User: What is the target, and where is its site?

Advisor: It is eS24, a small ribosomal subunit protein from a Thermoprotei archaeon. The site is rich in arginine and spans helices, strands and loops.

User: Here are the sequences.

Target: MSSPKWTFEITKERENKLIGRKELLVLIKHVGMGTPARYEVRERIAKAFNIPIDLVYVRSLRTEYGKGESIAEVHIYNDPKRALAFEPEHIRIRNLPPEERKKVLEAKRRG

Starting 71-residue minibinder: QTFAKRADRILTGIGDDDEVIEILKEIMDNMGMSAEEIADALKAFIEENGPMDDEDEADLKKVKELLAKLQ

Advisor: The structures and binding outcomes here are all computed, with nothing measured. Each variant is compared with the reference, the best design so far.

User: Classify the E55I, D59S variant's predicted effect on affinity.

Advisor: Affinity-reducing, by prediction. In the binder's fourth helix, Glu55 forms salt bridges with target Arg38, Arg94 and Arg101, and Asp59 with Arg94. The variant has no reliable pose, plausibly because isoleucine and serine cannot balance those positive charges.

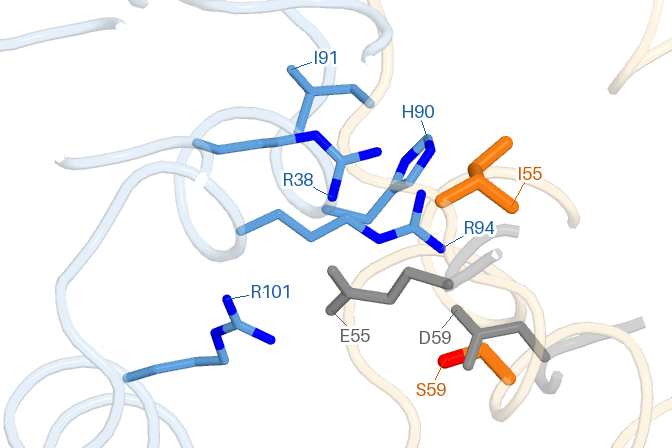
E55I and D59S overlaid on the reference pose near target Arg38, Arg94 and Arg101, with old side chains gray, new ones orange and target residues blue. In every panel, a dashed line is a polar contact in that particular model; the text follows the consensus of the predictions, so the two can differ.

User: Would D16Y with D54N hurt the binder's modelled grip?

Advisor: Yes, it should weaken binding. Binder loop residue Asp16 pairs with target Arg109, while Asp54 in helix four makes no steady contact. Both substitutions remove negative charge, which may matter, but the variant cannot be placed confidently.

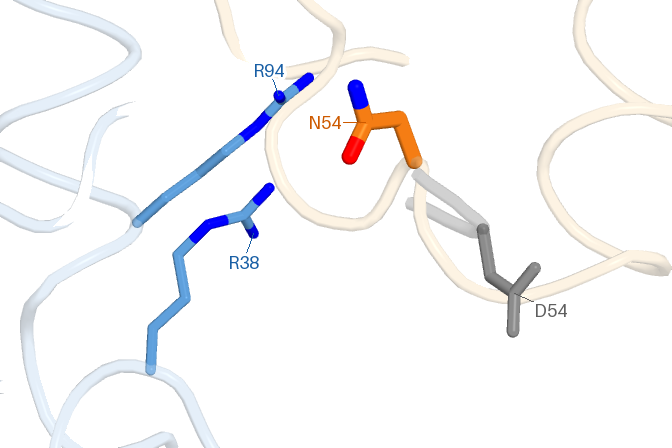
D54N overlaid on the reference pose, with target Arg38 and Arg94.

User: Do E19I and D53N make the modelled binder stickier?

Advisor: No, less sticky in the prediction. Binder Glu19, in helix two, only grazes target Arg109. Loop residue Asp53 pairs with target Arg38 and hydrogen-bonds to Leu61's backbone. Asparagine keeps the shape without the charge, a possible cause, though the new pose is uncertain.

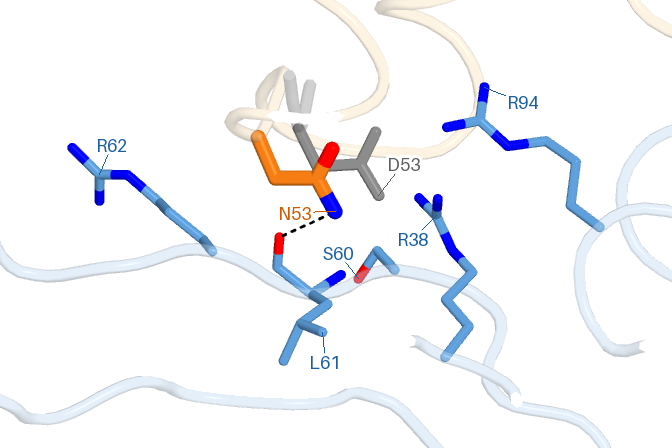
D53N with target Arg38, Leu61 and Arg62.

User: Is the L11K, D59N variant expected to hold on as well as before?

Advisor: No, it is predicted to hold less well, with no dependable pose. Leu11, in the binder's first helix, rests against target His90. Lysine brings positive charge toward a positive site, while asparagine forfeits Asp59's salt bridge. Either could be responsible.

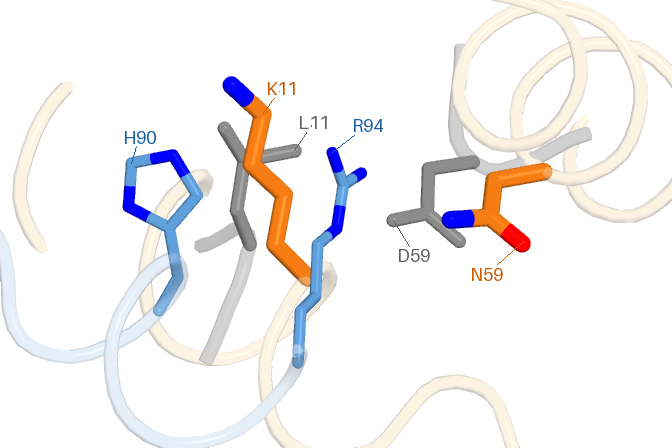
L11K and D59N with target His90 and Arg94.

User: Could T12V with E55H cost some predicted grip?

Advisor: Yes, the computed grip loosens, and no clear pose emerges. Binder Thr12, in helix one, lies against target Lys108. Valine lacks its hydroxyl, and histidine is probably a poor replacement for Glu55 among three arginines.

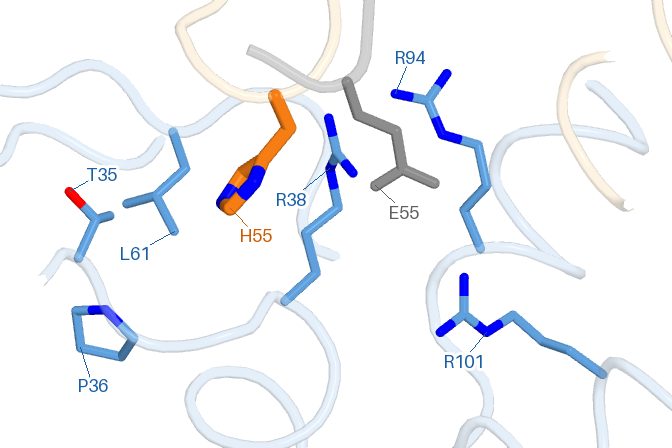
E55H with target Arg38, Arg94 and Arg101.

User: Is the L11K, D56N variant predicted to bind more strongly?

Advisor: No, it is predicted to bind more weakly. Besides replacing Leu11, it neutralizes binder Asp56, another helix-four partner of target Arg94. Lost attraction is plausible, but the pose is too uncertain to check.

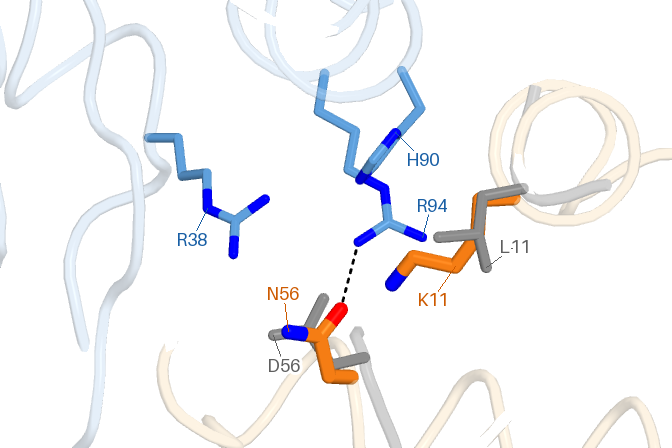
L11K and D56N with target Arg38, His90 and Arg94.

User: How would you classify L11K with E57K?

Advisor: Affinity-reducing in the model, again without a trustworthy pose. Binder Glu57, in helix four, has no steady contact here, so added positive charge or the loss of Leu11's packing may explain it. The starting design remains the reference.

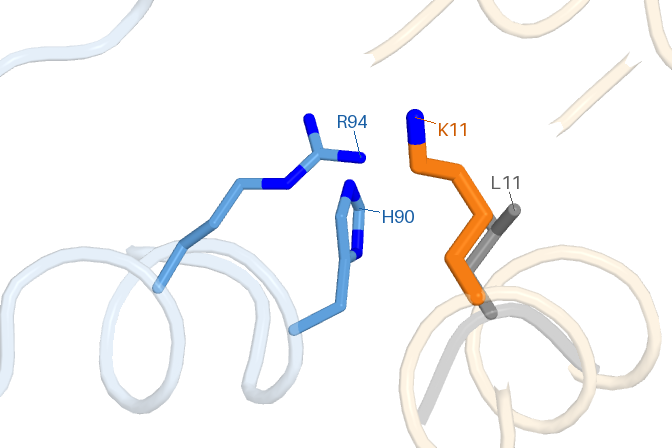
L11K with target His90 and Arg94.

User: Would A4P with G13M hurt the predicted grip?

Advisor: No, it should improve it greatly. Both sit in the binder's first helix. Position 4 makes no steady contact before or after. Gly13 merely brushes target Arg109, whereas methionine packs against it, its flexible chain plausibly suiting arginine's hydrocarbon stem.

In helix three, binder Phe45 gains packing on target Pro88, and Asn49 gains hydrogen bonds with target Arg59 and Glu87. Binder Asp53 stops packing on target Arg62. Neither substitution can take sole credit, and both enter the reference.

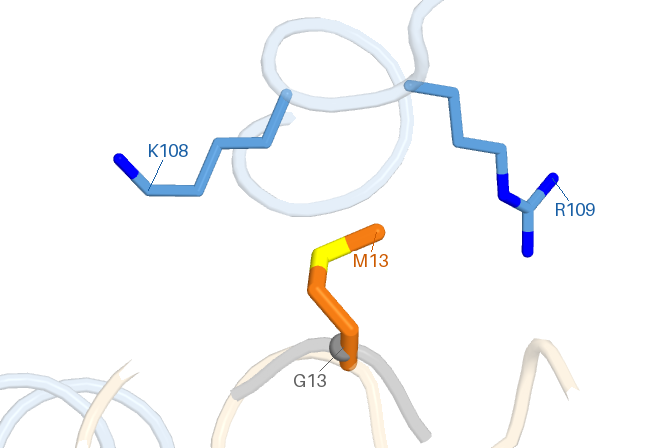
G13M with target Lys108 and Arg109.

User: Does D17E make the modelled binder stickier?

Advisor: Yes, stickier by prediction, so it joins the reference. This helix-two position has no steady target contact with either residue, so contacts do not explain the gain. Glutamate's greater preference for helices might.

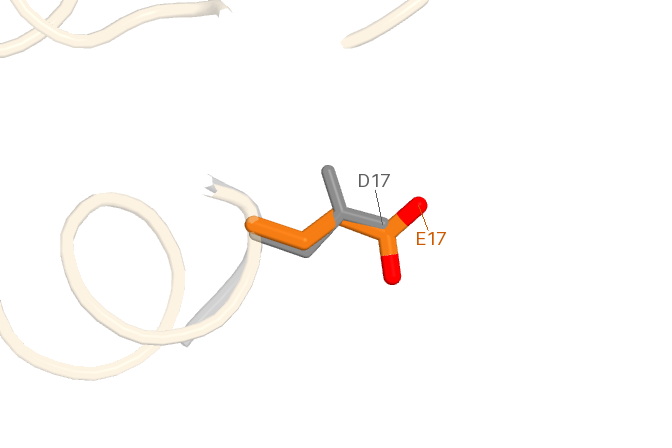
D17E, with no target residue close enough to draw.

User: Does the modelled D56K variant hold on as well as before?

Advisor: No, it is expected to hold far less well. Binder Asp56 now bridges target Arg59 and Arg94, while lysine only skims them and Ser60, suggesting charge repulsion. Binder Asn49 also loses its hydrogen bonds to target Arg21 and Glu87. New contacts from binder Arg9, Leu11 and Asp16 apparently cannot compensate.

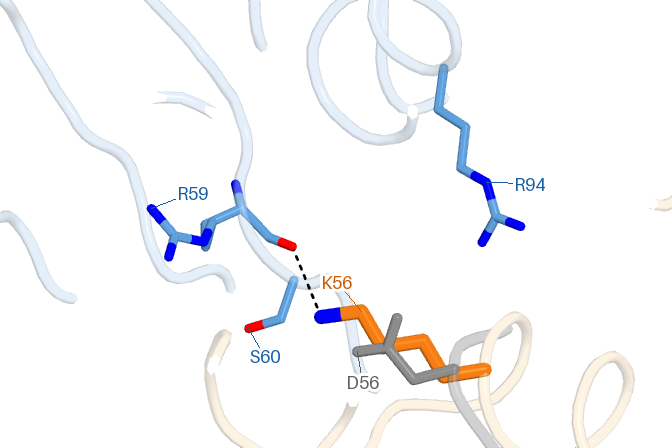
D56K with target Arg59, Ser60 and Arg94.

User: Could P51G with E55V cost some predicted grip?

Advisor: Yes, the computed grip loosens sharply, leaving no credible pose. Binder loop residue Pro51 packs on target Glu73, and its backbone hydrogen-bonds to Arg59. Glycine may slacken that loop, while valine cannot keep Glu55's salt bridges to target Arg38 and Arg94.

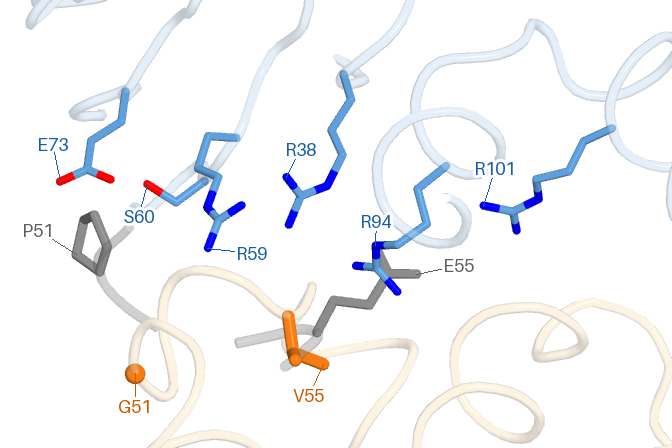
P51G and E55V with target Arg38, Arg59, Glu73 and Arg94.

User: Is the N49E variant predicted to bind more strongly?

Advisor: No, far more weakly in the model. Binder Asn49 hydrogen-bonds to target Arg21, Glu87 and, through its backbone, Arg59. Glutamate makes salt bridges with both arginines but puts a like charge beside Glu87. Binder Gly50 and Pro51 lose contacts, although Asp54 gains a hydrogen bond to target Tyr65. This mixed-charge spot seems to prefer a neutral amide, which both donates and accepts hydrogen bonds.

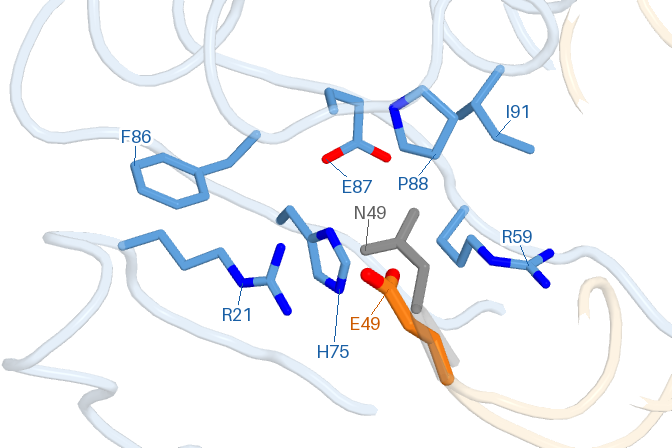
N49E with target Arg21, Arg59 and Glu87.

User: Classify M52Y by its predicted effect.

Advisor: Strongly affinity-reducing, as computed. Binder loop residue Met52 lightly touches target Arg59 and Arg62, and tyrosine grazes only Arg62. Binder Arg9 gains a hydrogen bond to target Lys108's backbone, but Asn49 loses those to target Arg21 and Glu87. The effect may be indirect, with methionine helping to shape the loop.

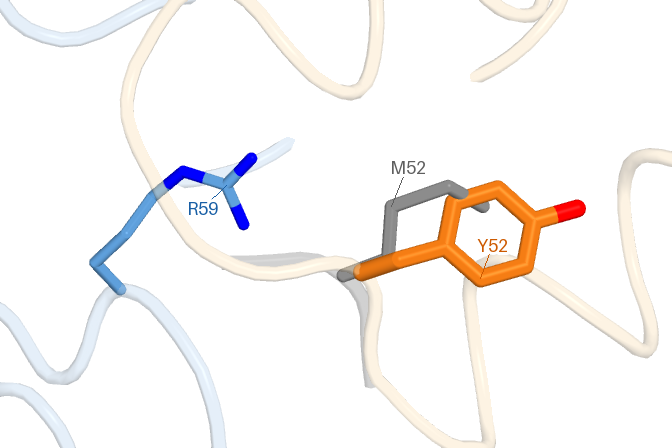
M52Y with target Arg59.

User: Would I46V with D53L hurt the modelled grip?

Advisor: Yes, it should weaken binding severely, and the pose is unresolved. Binder Ile46, in helix three, bonds to target Arg59 through its backbone, which valine could also do. Leucine cannot reproduce Asp53's polar bonds to target Arg38 and Leu61, making it the likelier, though unproven, cause.

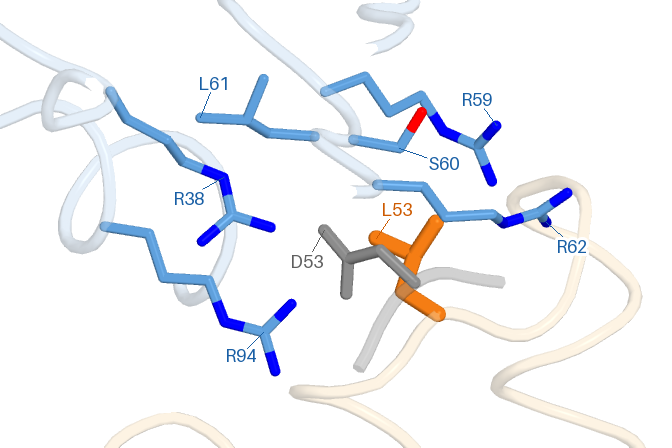
D53L with target Arg38, Ser60 and Leu61.

User: Does K69Q make the modelled binder stickier?

Advisor: No, it is predicted to be about equally sticky, and is not kept. Neither residue at this helix-four position contacts the target steadily, so its charge probably matters little.

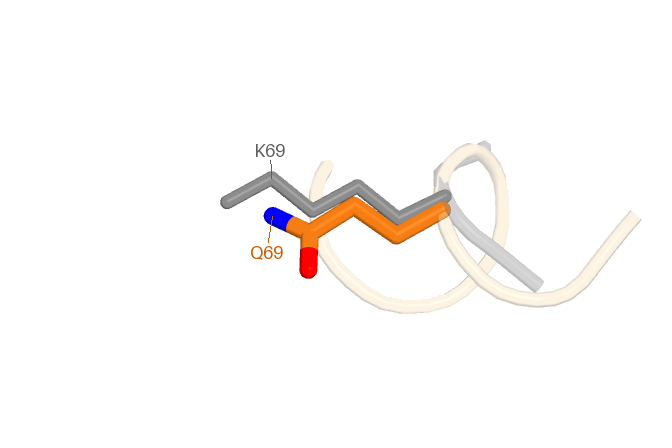
K69Q, with no target residue close enough to draw.

User: Is the M52D, D53Y variant expected to hold on as well as before?

Advisor: No, its predicted hold is much weaker. Binder Asp52 takes over the salt bridge to target Arg38, but Tyr53 just brushes target Leu61, giving up Asp53's hydrogen bond and packing. Binder Ile46 and Asn49 lose hydrogen bonds, while Thr12 gains packing on target Glu89. Keeping the salt bridge is apparently not enough.

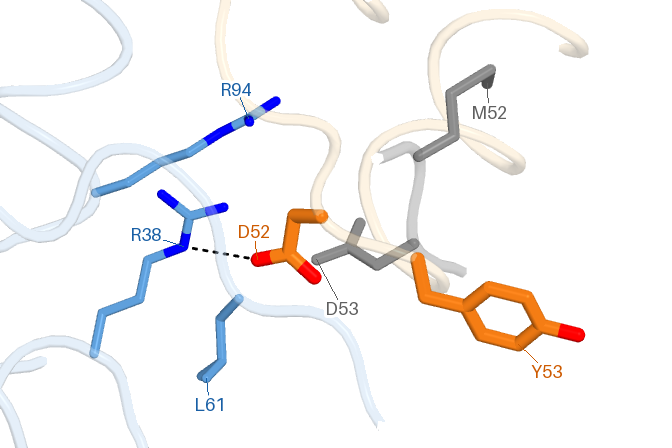
M52D and D53Y with target Arg38, Leu61 and Arg94, the old binder overlaid on the new pose.

User: Which design is best overall?

Advisor: The one carrying A4P, G13M and D17E, which has a confidently modelled interface and is predicted to bind far better than the start.

Its sequence: QTFPKRADRILTMIGDEDEVIEILKEIMDNMGMSAEEIADALKAFIEENGPMDDEDEADLKKVKELLAKLQ

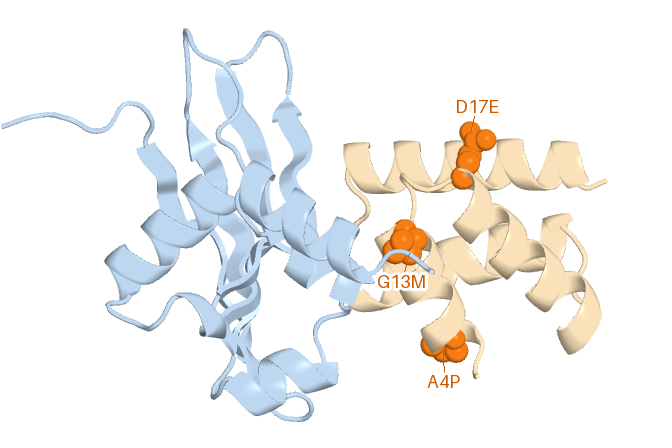
The final complex, with the target pale blue, the binder pale orange and the changed side chains as orange spheres.

User: What does this target want from a binder?

Advisor: The predictions favor acids facing its arginines: binder Asp53 and Glu55 at Arg38; Glu55, Asp56 and Asp59 at Arg94; Glu57 at Arg62; Asp16 at Arg109; and Glu19 and Glu22 at Arg110. Of these, only Asp56 is changed alone, so the others are less certain.

Around target Pro88 to His90, the model pairs hydrophobic packing from binder Leu11 and Phe45 with hydrogen bonds from Asp8 and Thr12. It favors Met13 against target Lys108 and Arg109, together with Pro4, and Glu17 away from the interface. Binder position 49 prefers neutral asparagine, with the neighboring loop, including Met52, left intact.

The predictions argue against neutralizing or reversing the interface acids, adding an acid beside target Glu87, or putting tyrosine at binder position 52.